# Recognizing a mixed helical surface on the arabinose operon regulatory protein

A surface that interleaves hydrocarbon, amides and charges poses a problem of registration: a partner must cover the nonpolar groups without stranding the polar ones, which give up water when buried. The largely helical site considered here, on the arabinose operon regulatory protein of Enterobacterales, is such a surface. Its partner is a 66-residue minibinder with two helices. Every structure and binding outcome below is computed, and none is measured.

Target sequence: MIEACQYVTNHLASEVKIEEVARHVCLSPSRLAHLFREQMGVNLLRWREDQRVIRAKLLLQTTQEPIASVGREVGYDDQLYFSRVFRKRVGVSPSDFRRRNQDAHDSLAAQTAWPLARSAIS

Starting binder: MEEEEEEEEERRRRRRRIRAKIARKLLFPLFQEVKKKIKKSSDKGGGERRLKILKRQYREYQLALN

Predicted complex (target, then binder):
């Protein structure tokens, strides 16, 4: 299972299909999908979205890249779509997240790491 | 009844441990990629501050996975 996760994260910005991942780990697409859901608790595409959000959070906190550029770097060409996914998964827009974390950074920067871990688990 | 609930809870705990193990193994490459990006942006003085932020987040994320 770790090899499948590594492959997906190495191609995070790409439109990787389950057939491509299954080929990489020498499983059928059906068997990969079953094992992934059984062991990870979520399907592979949802897990990829989780990883994209985690990376976006980190880039928003550590760089001054435009929101559209952050979205493209993690695999979303459309900034509006990226913002909708991010807000759905995080609870606030990407720009609000960056602004809030710069404020929290002055007082409690450690708390920004908790949302990353929670997103990866749920 | 009680045994079934306990087994279900153990399965949930095991899944959480597996996901945390995978997340920890993927954490270092993520840190290295963002570190490269900070260095490429060539923001004088700001790069060192951002690297301190990144290192702190890396440590906090590791603690959260334990």
């Amino acid at each position: 299972m770790i090899e499948a996760c590594q492959y997906v994260t190495n191609h995070l910005a790409s439109e990787v299909k389950i057939e491509e991942v299954a080929r990489h780990v020498c499983l059928s697409p059906s068997r990969l999908a079953h094992l992934f859901r059984e062991q990870m608790g979520v399907n592979l595409l949802r897990w990829r979205e989780d990883q994209r959000v985690i990376r976006a959070k980190l880039l928003l906190q550590t760089t001054q890249e435009p929101i559209a550029s952050v979205g493209r770097e993690v695999g979303y060409d459309d900034q509006l779509y990226f913002s909708r996914v991010f807000r759905k998964r995080v609870g606030v827009s990407p720009s609000d997240f960056r602004r809030r974390n710069q404020d929290a950074h002055d007082s409690l920067a450690a708390q920004t790491a908790w949302p990353l871990a929670r997103s990866a688990i749920s | 009844m009680e045994e079934e609930e306990e087994e279900e809870e153990e399965r949930r705990r095991r899944r959480r441990r597996i996901r945390a193990k995978i997340a920890r193994k993927l954490l270092f490459p993520l840190f290295q990629e963002v570190k490269k990006k900070i260095k490429k942006s060539s923001d004088k003085g700001g790069g060192e501050r951002r690297l301190k932020i990144l290192k702190r987040q890396y440590r906090e994320y590791q603690l959260a996975l334990n």

Each variant is compared with the parent sequence, the best design up to that point.

## I22L, L30Q, V34T and Y61E

Once these four edits are in the sequence, predicted affinity is lower. In the parent, I22 rests against target I2, C5 and M40, L30 against R55 and L58, V34 against L58, and Y61 against A117. The variant cannot be placed reliably. Three edits make contacting side chains more polar, which plausibly weakens nonpolar packing, though none is tested alone. The parent stays.

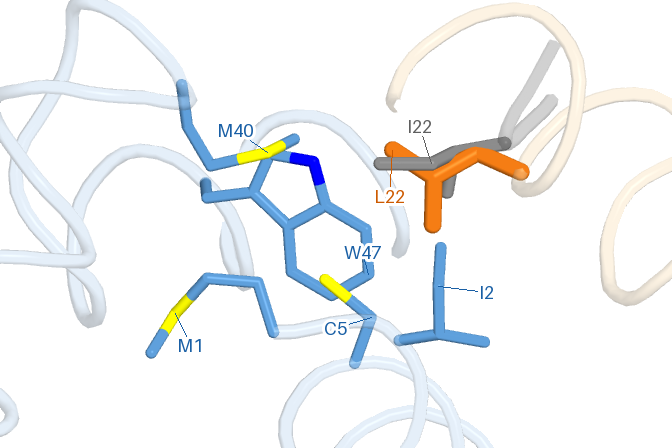
I22L beside target I2, C5 and M40, with the old side chain gray, the new one orange and target residues blue. Only one of the repeated predictions is pictured each time, with dashes for its possible hydrogen bonds; the text counts only contacts that most of the models share.

## L30Y, E33P, I53H and R56L

The prediction places this variant below the parent sequence, and it is dropped. Its position on the target is uncertain. Tyrosine puts a bulky ring where leucine meets target R55 and L58. Proline cannot keep the binder's E33 salt bridge to R55 and tends to disrupt a helix. These edits are likelier causes than those at 53 and 56, where the parent makes little or no contact.

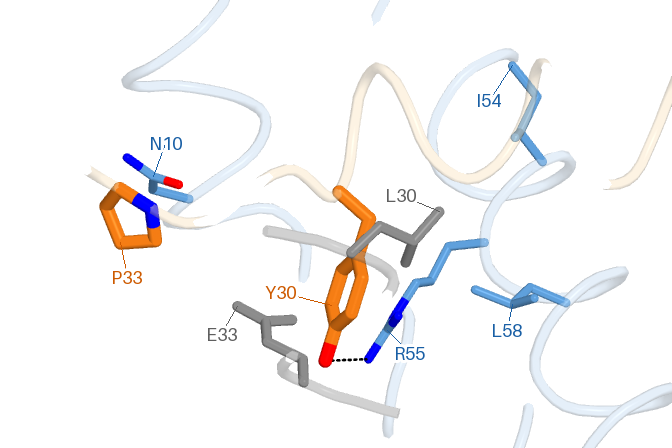
L30Y and E33P near target I54, R55 and L58.

## E3I, R15F and I18L

Predicted binding after these edits is stronger, and the variant becomes the parent. F15 lies along target E38 and Q39, where arginine met only Q39. L18 settles against target I2 and Q39, improving on the isoleucine's glancing contact, while binder I3 stays off the interface.

Nearby, binder R11 gains a salt bridge to target E38, and R19 now hydrogen-bonds to the backbone of Q39. Binder V34 and L54 lose contact with target L58. Better coverage around Q39 may outweigh that loss, but the credit belongs to the set.

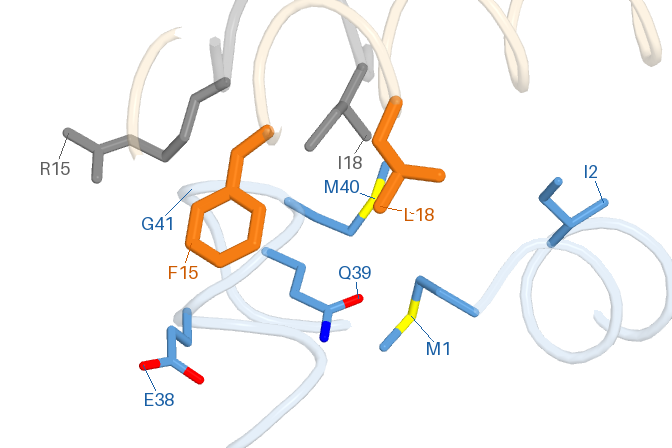
R15F and I18L beside target I2, E38, Q39 and M40.

## R19K, I22D, L30W and E60L

Should these edits be adopted, the target is expected to be held far more weakly, so the parent stands. No dependable complex emerges. Aspartate brings a charge to the nonpolar patch of target M1, I2, C5 and M40, and tryptophan may crowd L58. Lysine keeps the charge of binder R19 but lacks its reach and hydrogen-bonding geometry at the target backbone. Binder E60 has no lasting contact to lose.

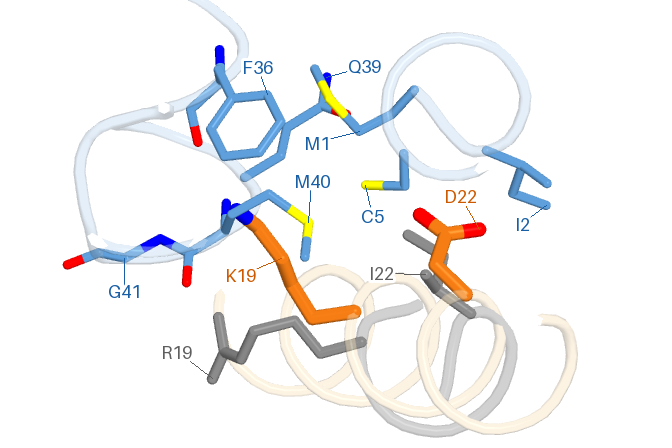
R19K and I22D, laid onto the parent's pose, near target I2, C5, Q39 and M40.

## L18M, R19D, E33R and L65M

The predicted effect on affinity is detrimental, and the edits are discarded. The binding geometry is unresolved, but two charge reversals suggest a cause. Aspartate cannot donate the hydrogen bond that binder R19 gives to the target Q39 backbone, and arginine at 33 would face target R55 with a like charge. The methionine edits are milder, one at a contact with target I2 and Q39, the other in a loop position without steady contact.

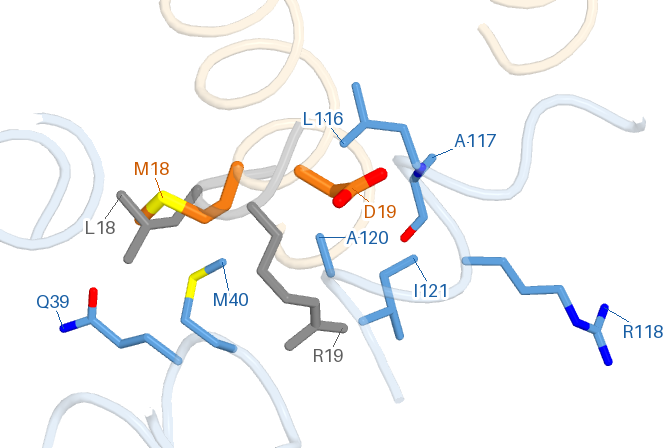
R19D and L18M with target Q39, M40 and R118.

## F15I, E33Q and L65I

These edits probably leave the binder holding the target about as tightly, and the parent is kept. I15 shifts from target E38 and Q39 to M40 and G41. Binder R11 loses its salt bridge, R19 moves its backbone hydrogen bond to target M40, and L18 and K25 gain contacts with M40 and I2, respectively. Binder I65 reaches target I121.

Q33 replaces the salt bridge to target R55 with a hydrogen bond. In this setting, a neutral polar partner appears sufficient.

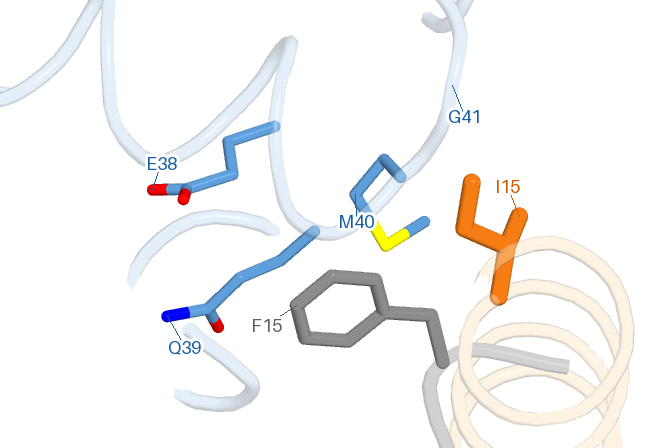
F15I among target E38, Q39, M40 and G41.

## P29K

Once P29K is in the sequence, modelled affinity is higher, and the edit is carried forward. The proline has no steady contact, whereas the lysine hydrogen-bonds to target N10. Lysine also restores a backbone NH within the first helix, which may steady it. The gain belongs to this one edit, although the two mechanisms cannot be separated.

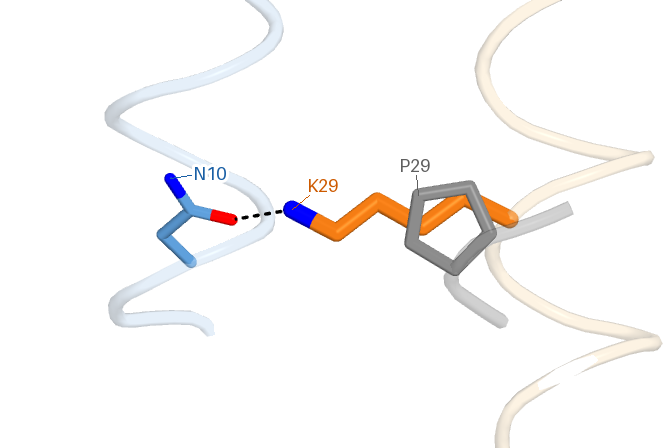
P29K beside target N10.

## I22A, R50I and A64L

This variant is predicted to fall far below the parent sequence and is set aside. It has no well-defined placement. Alanine removes most of the side chain that covers target M1, I2, C5 and M40, probably leaving a gap. R50I also replaces a side chain that touches target T62, while binder A64 has no regular partner.

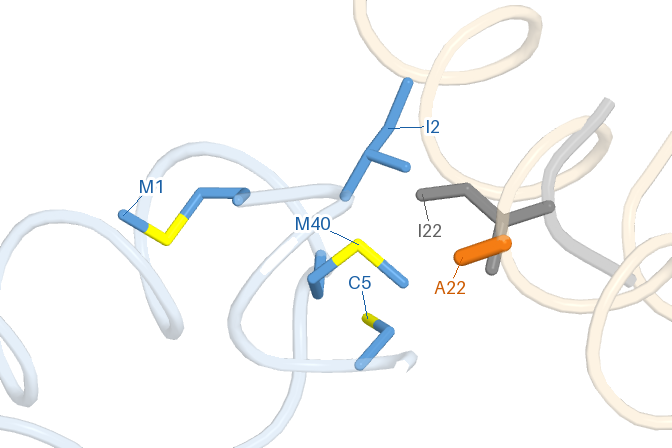
I22A facing target M1, I2, C5 and M40.

## F15Y, K37Q and I38M

Computed binding after these edits is much weaker, so the parent remains. The new contacts cannot be established. Binder K37 lays its chain against target L59 and pairs its charge with E65 and E73, and glutamine cannot form those salt bridges. This is a plausible cause, although the added hydroxyl at 15 and the reshaped side chain at 38, beside target T62, may contribute.

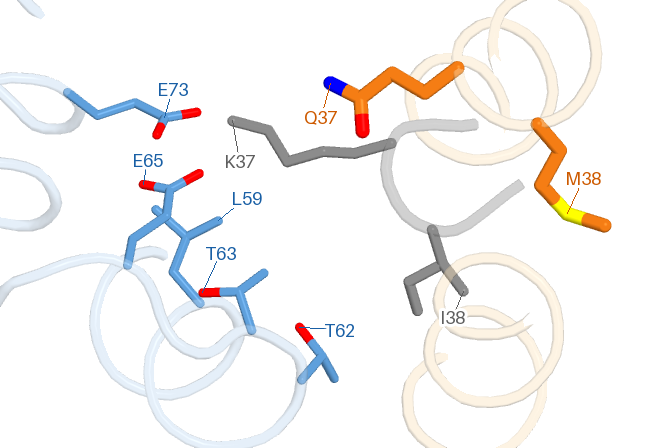
K37Q and I38M near target L59, T62, E65 and E73.

## K21R, K25I and Y61R

Should these edits be adopted, the target is predicted to be held more tightly, and they enter the parent. R21 keeps the lysine's contact with target I2, and I25 only grazes I2 and Q6, as its predecessor does. The clearest change is at binder position 61, where tyrosine leans on target W114 but arginine lies against L58 and hydrogen-bonds to target Q61.

Binder R56 also gains a hydrogen bond to target H105, while I38 leaves T62. Better attachment of the second helix may explain the joint gain.

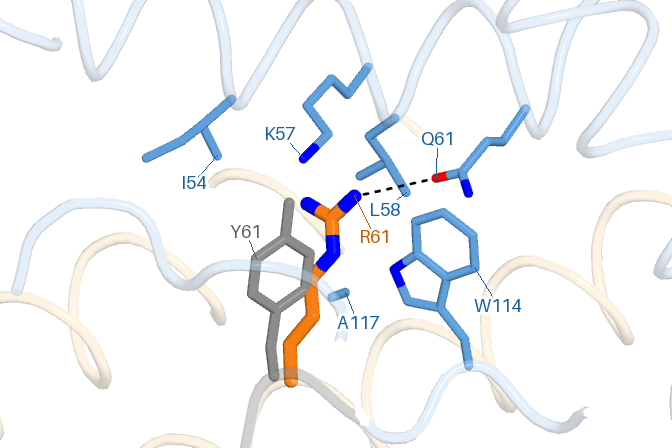
Y61R among target L58, Q61 and W114.

## G45S

No appreciable effect on affinity is expected, and the parent is unchanged. Neither glycine nor serine contacts the target steadily. Binder R56 moves near the like charge of target R118, with no evident cost.

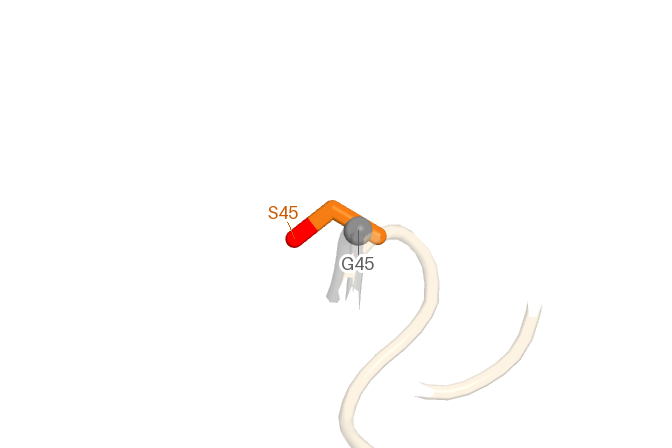
G45S, with no target residue close enough to be drawn.

## R19E, R21Y and R56L

These edits probably leave the binder holding the target far less tightly, and they are not kept. The model finds no trustworthy arrangement. Three arginines go at once: R19 at the target Q39 backbone, R21 against I2, and R56, hydrogen-bonded to H105. Losing their donors and positive charges could matter, and glutamate is an especially poor chemical match for a backbone carbonyl.

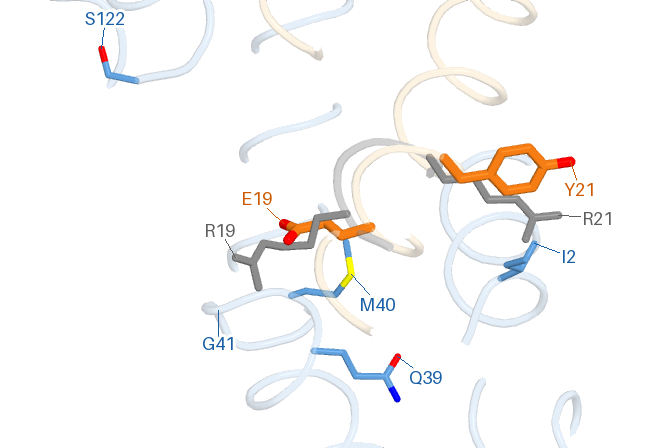
R19E and R21Y near target I2, Q39 and M40.

## Q57L and Q62L

Once both leucines are in the sequence, predicted affinity is higher, and the variant becomes the parent. Binder position 57 trades contact with target L58 for contact with Q61, while position 62 stays clear of the interface. Binder R61 loses its hydrogen bond to target Q61 and approaches the like charge of target K57. These contacts do not readily explain the gain, though leucine's preference for helices may help.

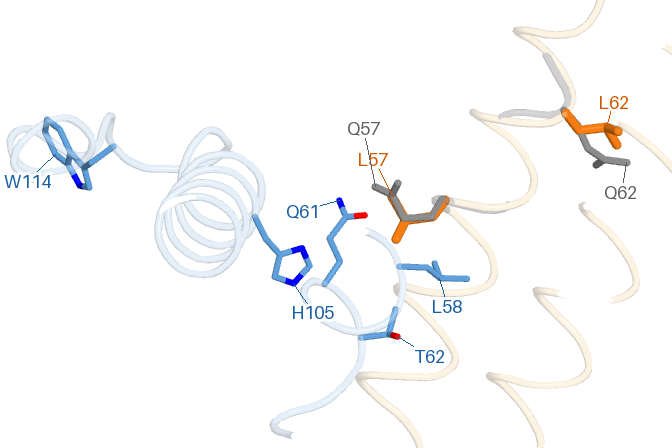
Q57L and Q62L near target L58, Q61, T62 and W114.

## E2N, G46Q, I53L and L65I

The prediction places this variant above the parent sequence, and all four edits are retained. Only position 53 meets the target, with leucine spanning T62 and H105 where isoleucine touches H105 alone. Binder L57 gains target W114, L54 leaves T62, and R61 is no longer close to target K57. Improved packing and less repulsion may both contribute, as may replacing a flexible helical glycine.

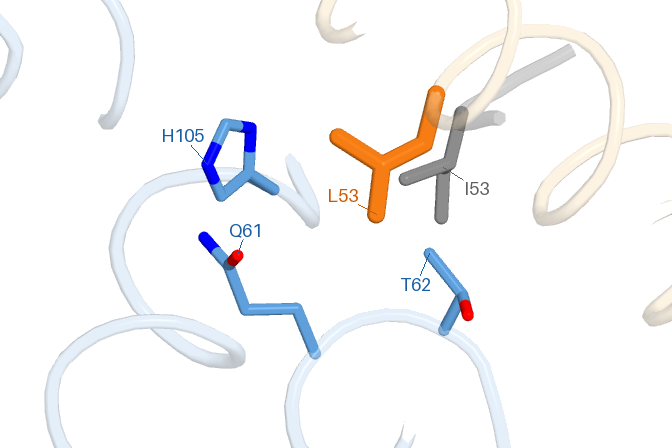
I53L beside target Q61, T62 and H105.

## I22L, L26K, L30V and R56F

Predicted binding after these edits is far weaker, and the parent is kept. The variant has no reliable docking position. Lysine puts a charge where binder L26 nestles against target Q6, T9 and W47. Valine shortens the reach toward target R55 and L58, leucine changes the branching at 22, and phenylalanine replaces an arginine that touches target Q111. Disturbing three neighboring nonpolar contacts probably undermines the first helix's fit.

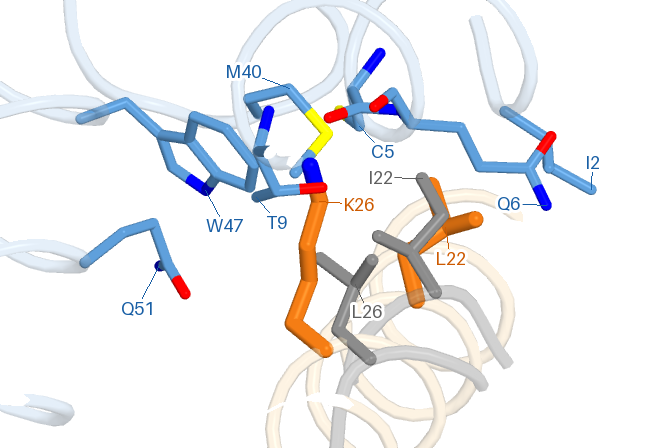
L26K and I22L, laid onto the parent's pose, near target I2, Q6, T9 and W47.

## G45S in the updated parent

Should G45S be adopted here, the target is expected to be held about equally tightly, so glycine stays. Position 45 again has no steady partner. Binder L57 loses contact with target W114, which suggests that this contact contributes little.

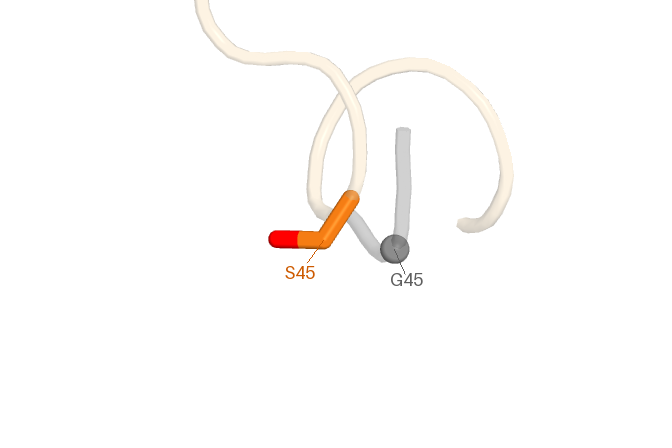
G45S, shown without target residues because none lies nearby.

## F15L, R19A, I25L and L30E

The predicted effect on affinity is strongly detrimental, and the edits are dropped. The complex is too uncertain to assign contacts. Alanine removes the binder's side-chain hydrogen bond to the target Q39 backbone. Glutamate at 30 might pair with target R55, but it would also set a charge against L58. The edits at 15, beside target E38 and Q39, and at the marginal position 25 both preserve nonpolar character.

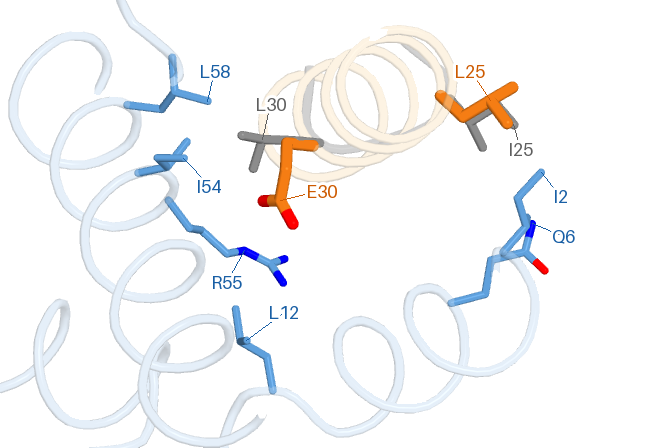
L30E and I25L near target I2, Q6, R55 and L58.

## E5N and E48A

These edits probably leave binding about as tight, and the parent stands. Neither position engages the target steadily before or after, so the two charges appear dispensable.

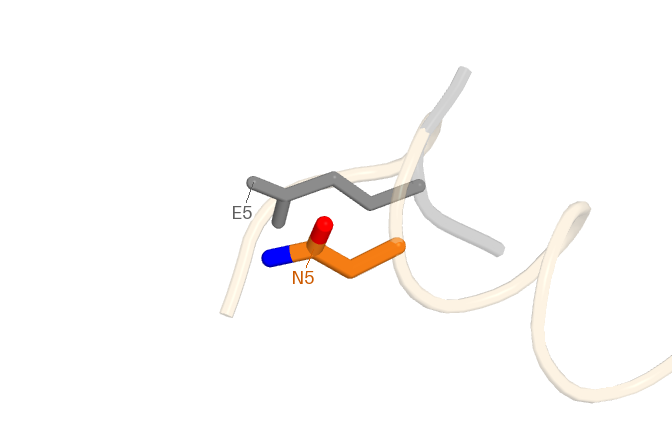
E5N, with no target residue near enough to show.

## What the target asks of a binder

The best design is the variant that adds E2N, G46Q, I53L and L65I to the earlier retained edits: E3I, R15F, I18L, P29K, K21R, K25I, Y61R, Q57L and Q62L. It is predicted to bind far better than the start, with a confidently modelled interface.

Final binder: MNIEEEEEEERRRRFRRLRARIARILLFKLFQEVKKKIKKSSDKGQGERRLKLLKRLYRERLLAIN

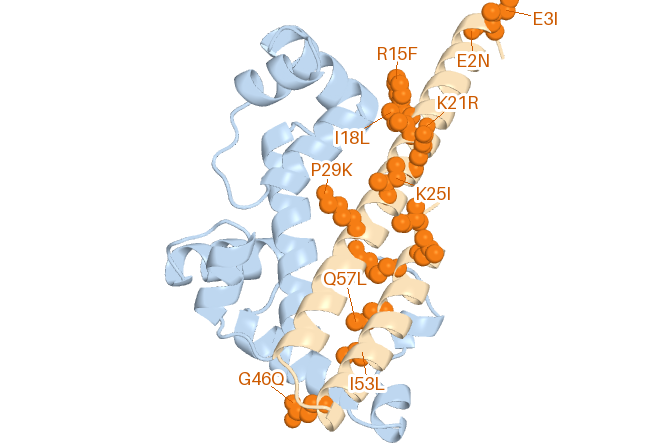
The final complex, with the target pale blue, the binder pale orange and side chains that differ from the start as orange spheres.

The predictions favor a row of medium-sized aliphatic side chains on the first helix: L18 and I22 at the target patch around I2, L26 against W47, and L30 and V34 over L58. Binder F15 covers target E38 and Q39. On the second helix, leucines suit 53, 54 and 57, meeting target T62 and H105, L58, and Q61.

They also favor polar partners along that row: binder R11 for target E38, R19 for the Q39 backbone, K29 for N10, glutamate or perhaps glutamine at 33 for R55, and K37 for E65 and E73.

The changes to avoid are charges in the nonpolar row, proline within the first helix, a positive charge facing target R55, and loss of the binder's charge at 37. Every variant that replaces binder R19, I22, L30 or R56 is predicted to bind more weakly, even when the substitution is conservative. Those edits always come with others, so the case for keeping each residue remains an inference.